# Shaping a minibinder for a Streptomyces carrier domain

The starting design is a 93-residue minibinder with three helices, and the prediction finds no definite place for it on its target. That target is a carrier domain-containing protein from Streptomyces, possibly represented here by just one domain.

Target sequence: MVREWDEHFDGLMRQVLKGLPAGAEIVPDLDLAAQGVDSMAIVELIVQVEETYGIVFPDEAIHPETFATPSALWKAISGQISPERSGEGL

Starting design: SHFSFSEEEAERRERRFESVVAYFHLVLSRAARLYKRRGLSKFSPEEIEEIVEENKEKATEAFRRIFQDEDFDEEELDEAIDELFIDFRQALR

This is the structural model for those sequences.
Amino acid sequence: MVREWDEHFDGLMRQVLKGLPAGAEIVPDLDLAAQGVDSMAIVELIVQVEETYGIVFPDEAIHPETFATPSALWKAISGQISPERSGEGL
Amino acid sequence: SHFSFSEEEAERRERRFESVVAYFHLVLSRAARLYKRRGLSKFSPEEIEEIVEENKEKATEAFRRIFQDEDFDEEELDEAIDELFIDFRQALR
């Protein structure tokens, strides 16, 4: 498997990674801060993720490790997708 | 409503604006702490204003991209941005 996330997340990552060459693969452990992803890009990303996946990030999910790499962010997204469906089970 | 835009859509946009402002607040608070830790020293007033101005420009651009000129008041945006950076500026001191 070449990547662990879907095409929608891949597109969002390409939007925030300004210097990414066309067709380049996004490495799961890519250091986003080293790629120039700053606080403003993180807010844009949060909003776009919430819109795309119909989720709401809790405050505790918004911390340095969550936005360190694409893999970390995808894991946080995946964890939030479940709450909307599992809320009925609680 | 059938195909018409409604109060429900307007309320959703307002909640989105408030959420975006809240996310900026959280992210900027963290950013200010990171700036201070990496700097290991106090910023001069001039350095603080340079950091603030750069981030304000980026925040304004980010807001515009997020909302894509949806029905929001430009004055409301300017006020929200100014308010966000009062705390950010103070945190850099």

All structures and binding effects described here come from computation, not experiment. Each variant edits the binder and is compared with the current lead, the best design up to that point.

## 1. R65→Q

R65→Q, in helix 2, is predicted to be damaging. It trades a positive charge for a neutral amide, but neither design docks reliably, so contacts cannot explain the loss.

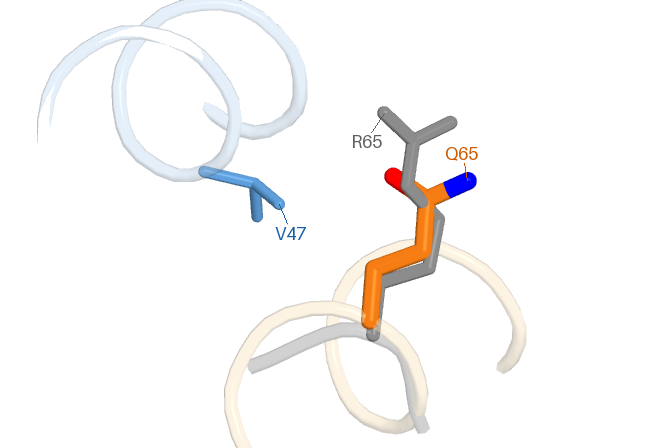
R65→Q near target V47, with the old binder overlaid on the new pose, the old side chain gray, the new one orange and the target blue. These views use one predicted model apiece and draw its polar contacts as dashes; only those that persist from model to model count as bonds in the text.

## 2. N55→D + A62→K

With N55→D + A62→K, predicted affinity falls. Helix 2 gains an acid and a long basic side chain, yet its placement remains uncertain and neither edit can be singled out.

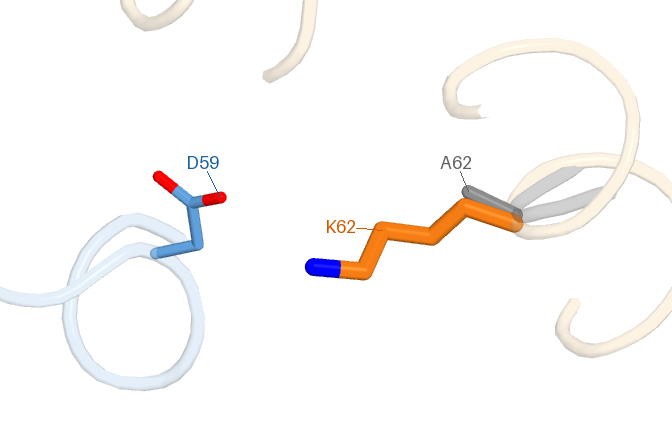
A62→K near target D59, with the old binder overlaid on the new pose.

## 3. K58→P + I66→T

K58→P + I66→T is expected to give a weaker binder. There is still no dependable interface to read, though proline may disrupt helix 2 and threonine offers less hydrophobic surface.

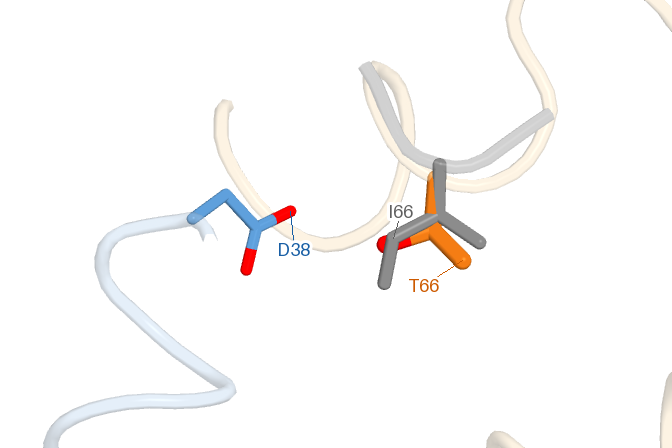
I66→T near target D38, with the old binder overlaid on the new pose.

## 4. R16→Y

R16→Y is inferior by the score. An aromatic ring replaces a positive charge in helix 1, and with the docking unresolved, the cause is unclear.

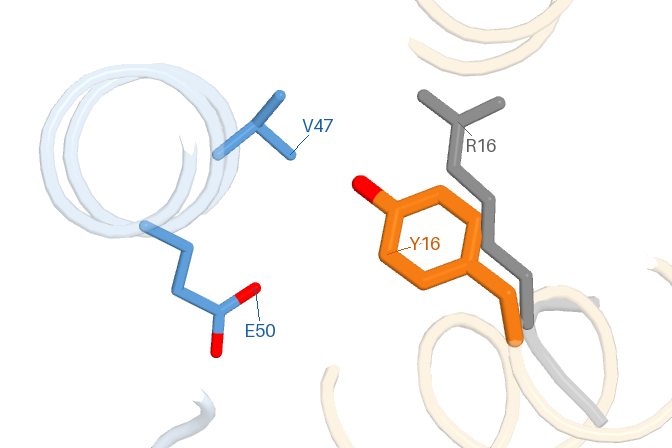
R16→Y near target V47 and E50, with the old binder overlaid on the new pose.

## 5. Y23→S

Y23→S lowers predicted affinity. Shrinking this helix 1 side chain leaves the binder unsettled, and the starting design remains the current lead.

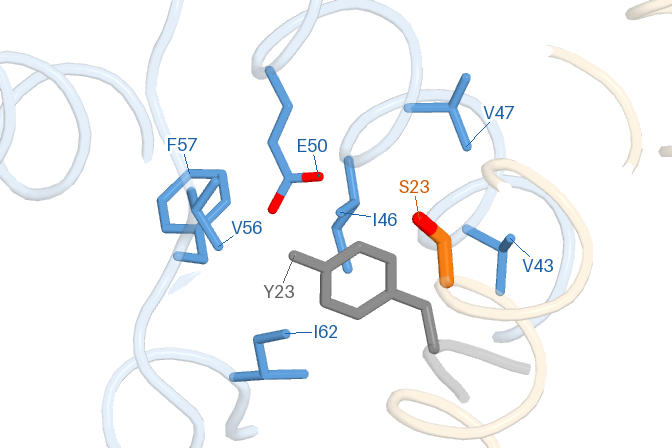
Y23→S amid target residues including I46, E50, F57 and I62.

## 6. Y23→R

Y23→R is predicted to be advantageous and becomes the current lead. A well-defined complex appears, in which R23 lies against target I46 and I62, forms a salt bridge with target E50 and hydrogen-bonds to the backbone of target F57. Arginine probably suits this mixed site because its hydrocarbon stem covers hydrophobic residues while its charged tip reaches an acid, a combination that tyrosine and serine lack.

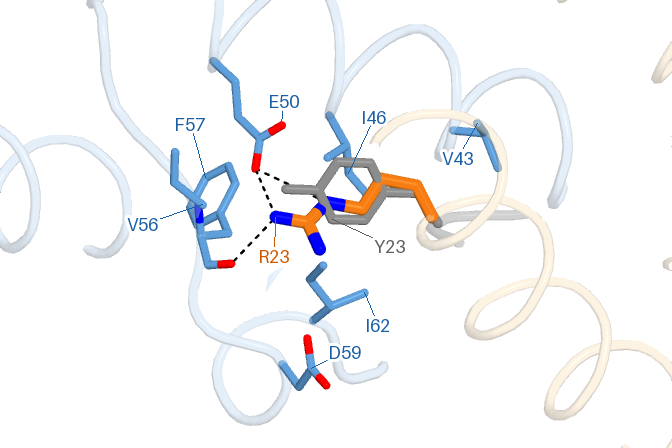
Y23→R amid target residues including I46, E50, F57 and I62.

## 7. R23→Q + R65→A

Predicted affinity falls steeply with R23→Q + R65→A, and the defined complex disappears. Glutamine cannot keep the salt bridge to target E50, and alanine gives up R65's packing and charge pairing with target E44. Either loss could be responsible.

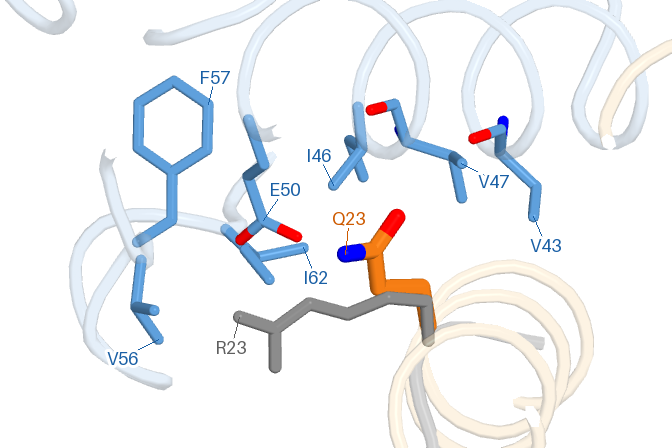
R23→Q near target I46, E50 and F57, overlaid on the earlier pose.

## 8. F24→I + N55→I

F24→I + N55→I is expected to make a far weaker binder. In the current lead, F24 of helix 1 rests on target M40 and V43, while N55 of helix 2 only grazes that methionine. The variant has no reliable placement. Isoleucine branches close to the backbone and may fit poorly at one or both positions.

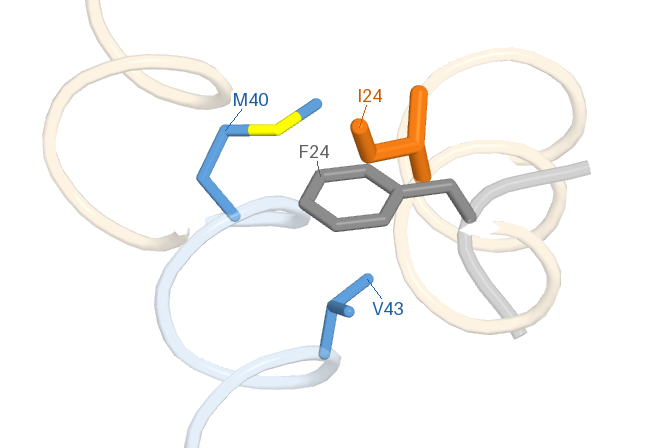
F24→I near target M40 and V43, overlaid on the earlier pose.

## 9. L28→W + K58→H

L28→W + K58→H is predicted to be severely damaging. L28 of helix 1 and K58 of helix 2 both touch target M40, and the lysine also pairs with target D38. After the edits, docking becomes uncertain. Tryptophan may crowd the methionine, and the shorter, mostly neutral histidine is probably a poor partner for the acid.

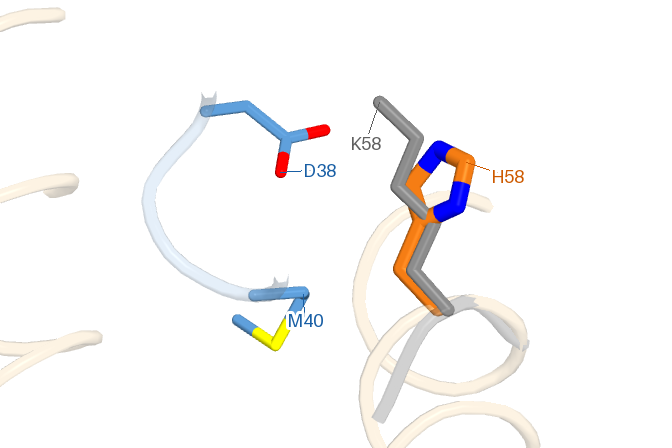
K58→H near target D38 and M40, overlaid on the earlier pose.

## 10. R30→M

With R30→M, in helix 1, predicted affinity rises, and the edit is kept. Arginine touches target H63 and hydrogen-bonds to the backbone of target I62, whereas methionine settles against target H63 and P64. Binder V27 gains contact with target I42, while binder R65 stops packing against target E44. Better nonpolar contact seems to outweigh the lost hydrogen bond.

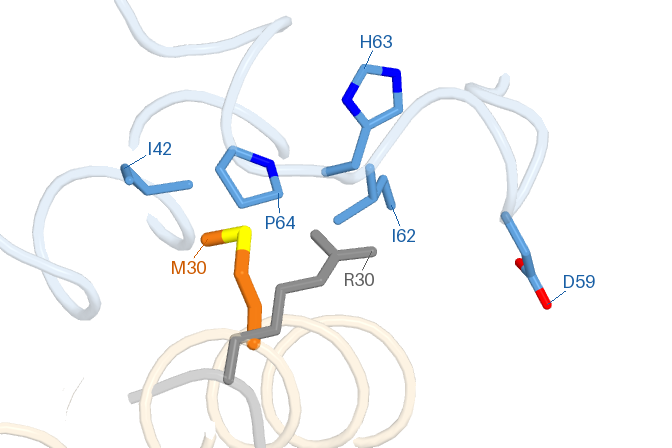
R30→M near target I42, I62, H63 and P64.

## 11. I66→E

I66→E is far inferior by the score. In helix 2, I66 leans on target E44 and V47, and with glutamate there the binder loses its defined position. The likely reason is that the edit both removes hydrophobic packing and puts a negative charge beside a target acid.

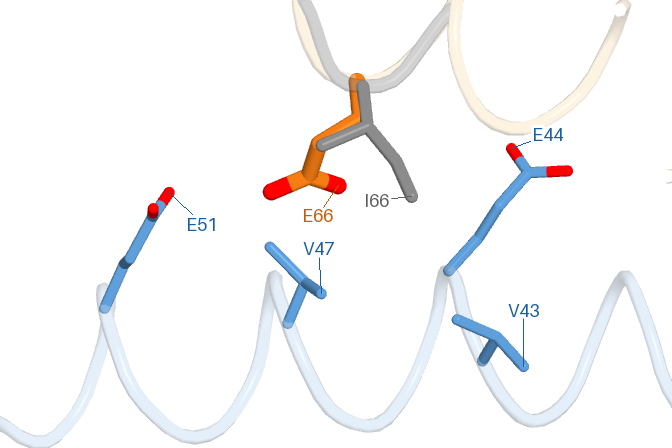
I66→E near target E44, V47 and E51, overlaid on the earlier pose.

## 12. A31→R + R89→F

Predicted affinity is lower with A31→R + R89→F. Position 31, in helix 1, only brushes target S39 with either side chain, and position 89, in helix 3, makes no lasting contact. Binder L28 loses its packing against target M40, which may reflect an indirect disturbance of the interface.

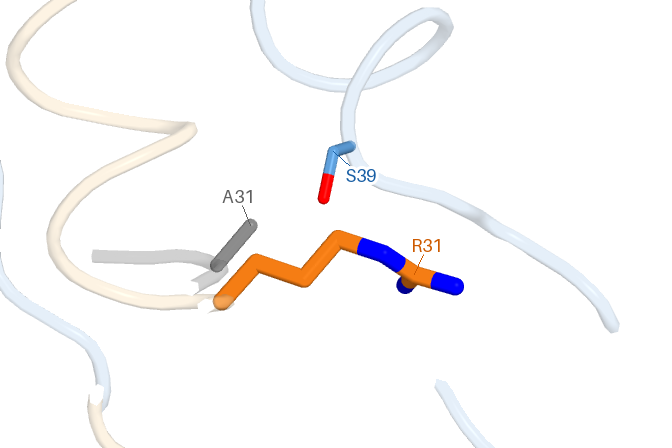
A31→R near target S39.

## 13. S19→R + L34→E

S19→R + L34→E is expected to give a stronger binder, and both edits carry forward. Neither helix 1 position has a steady target partner beforehand. Now R19 forms salt bridges with target E50 and E51, E34 touches target P64, and binder R65 again packs against target E44. The new charge pairing is an appealing explanation, but its share cannot be separated from that of E34.

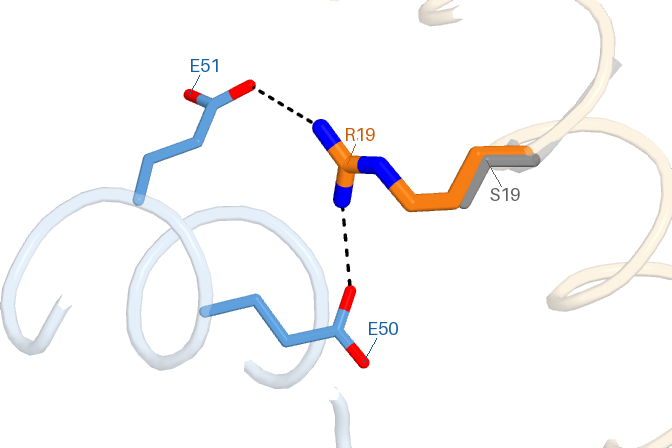
S19→R near target E50 and E51.

## 14. F24→A + S41→Q

F24→A + S41→Q is superior by the score and becomes the current lead. A24 keeps contact with target V43 but no longer reaches target M40, while binder K58 gains packing against target D38. Binder position 41, in a loop, has no steady contact before or after.

The aromatic ring is evidently dispensable. Alanine favors helices and may allow a fit that isoleucine does not, although both were tested alongside another edit.

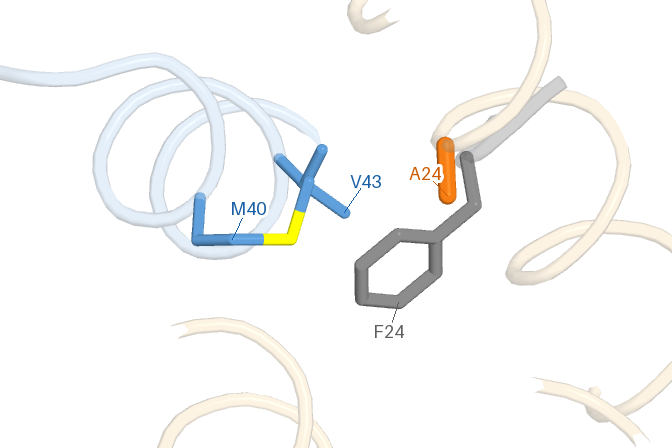
F24→A near target M40 and V43.

## 15. D78→K

D78→K is predicted to be tolerated, with no clear gain, and is not kept. Neither side chain at this helix 3 position engages the target, suggesting that added positive charge needs a partner to be useful.

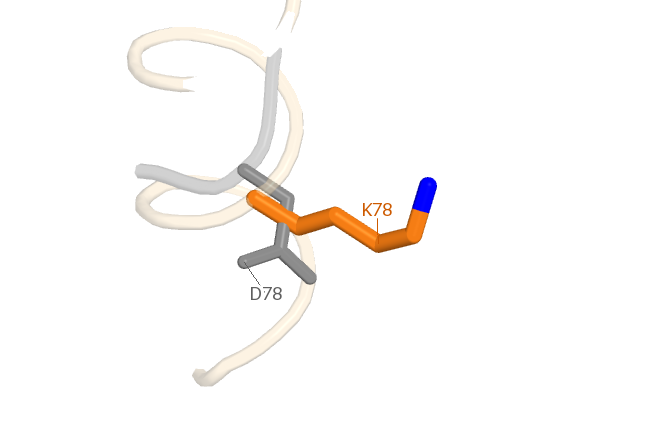
D78→K, with no target residue near enough to draw.

## 16. H2→N

H2→N leaves predicted affinity about unchanged, so the current lead stands. This loop position near the binder's N-terminus makes no persistent target contact in either form.

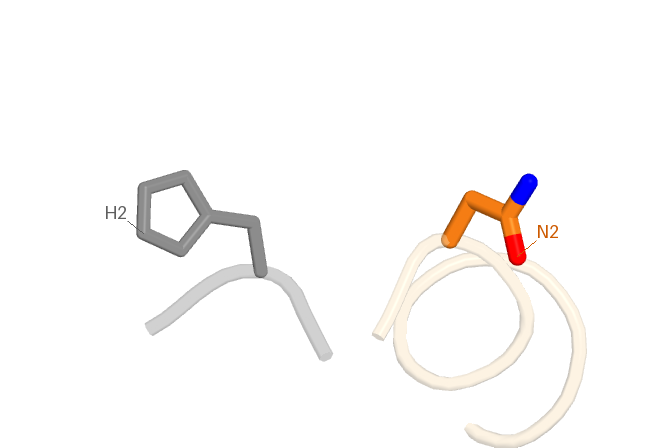
H2→N, with the old binder overlaid on the new pose and no target residue near enough to draw.

## 17. R23→K

Predicted affinity is higher with R23→K, which joins the current lead. By now R23 pairs with both target E50 and D59. Lysine keeps those salt bridges, the hydrogen bond to target F57 and the packing on target I46, but gives up target I62. Binder M30 meanwhile gains contact with target F67. The slimmer side chain may let helix 1 seat better while preserving the charge.

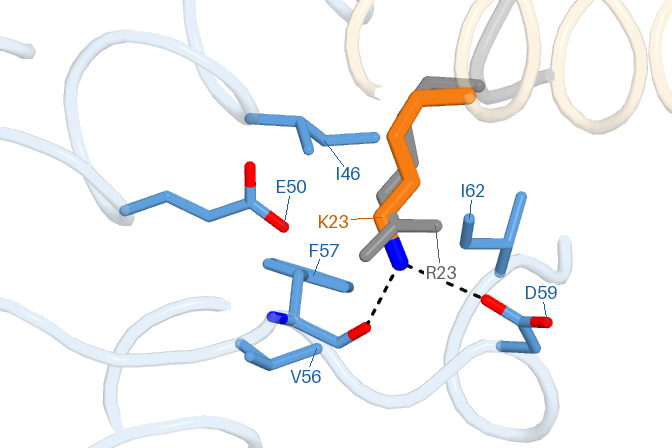
R23→K near target I46, E50, F57 and D59.

## 18. K23→M + A62→L

K23→M + A62→L is predicted to be damaging. M23 lies against target I46 and V47 but loses lysine's salt bridges and hydrogen bond. In helix 2, L62 adds target V43 to alanine's contacts with target M40 and E44.

Elsewhere, binder R19 picks up the backbone of target F57 but releases target E51, M30 loses target F67, and I66 loses target E44. The added hydrophobic contacts apparently cannot repay these losses, though either edit may contribute.

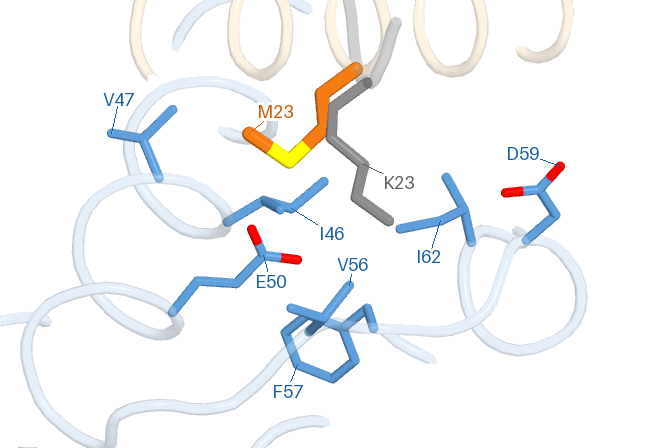
K23→M near target I46, V47, E50 and D59.

## 19. L26→F

L26→F is expected to make a weaker binder and is not kept. Both side chains rest on target D59 and I62 from helix 1, so the contacts do not explain the difference.

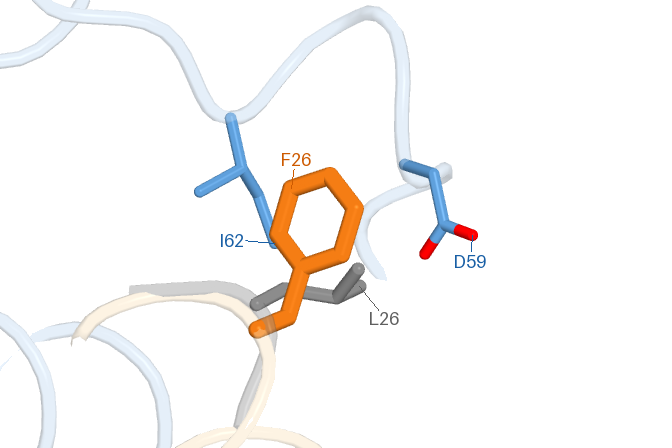
L26→F near target D59 and I62.

## The final design and what the target wants

Variant 17 is the best overall, with predicted affinity far above that of the start. It carries S19→R + Y23→K + F24→A + R30→M + L34→E + S41→Q, and its modelled interface is well defined.

Final design: SHFSFSEEEAERRERRFERVVAKAHLVLSMAAREYKRRGLQKFSPEEIEEIVEENKEKATEAFRRIFQDEDFDEEELDEAIDELFIDFRQALR

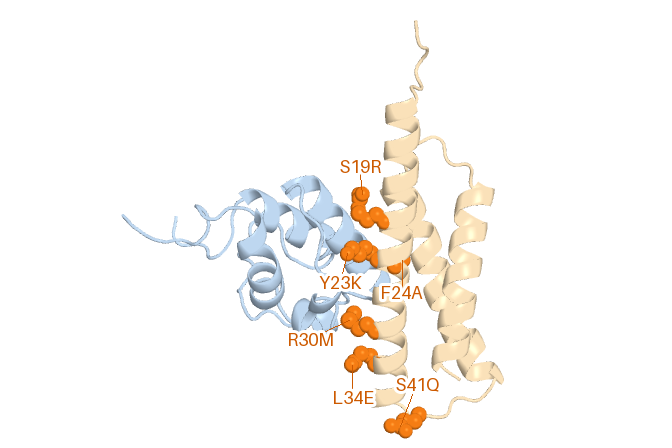
The final complex, with the target pale blue, the binder pale orange and side chains that differ from the start as orange spheres.

The predictions favor long, positive side chains on helices 1 and 2 that reach the target's acids. Binder position 23 is the clearest case: lysine does best, followed by arginine, lying across target I46 and pairing with target E50 and D59. Around it, binder R16 pairs with target E51, R19 with target E50 and E51, K58 with target D38, and R65 with target E44.

Between these charges, the predictions favor nonpolar side chains of small or moderate size. Binder V20 and I66 cover target V47, A24 and V27 meet target V43, and A59 and A62 sit against target M40. Binder L26 and M30 cover target I62, with the flexible methionine extending to target H63, P64 and F67.

The predictions argue against an acid at binder position 66 and phenylalanine at 26. They also disfavor removing the positive charge at 23, 58 or 65, and adding bulk at 28, 31 or 62, though that evidence comes mostly from paired edits. Single edits away from the interface, at 2 and 78, bring no predicted benefit.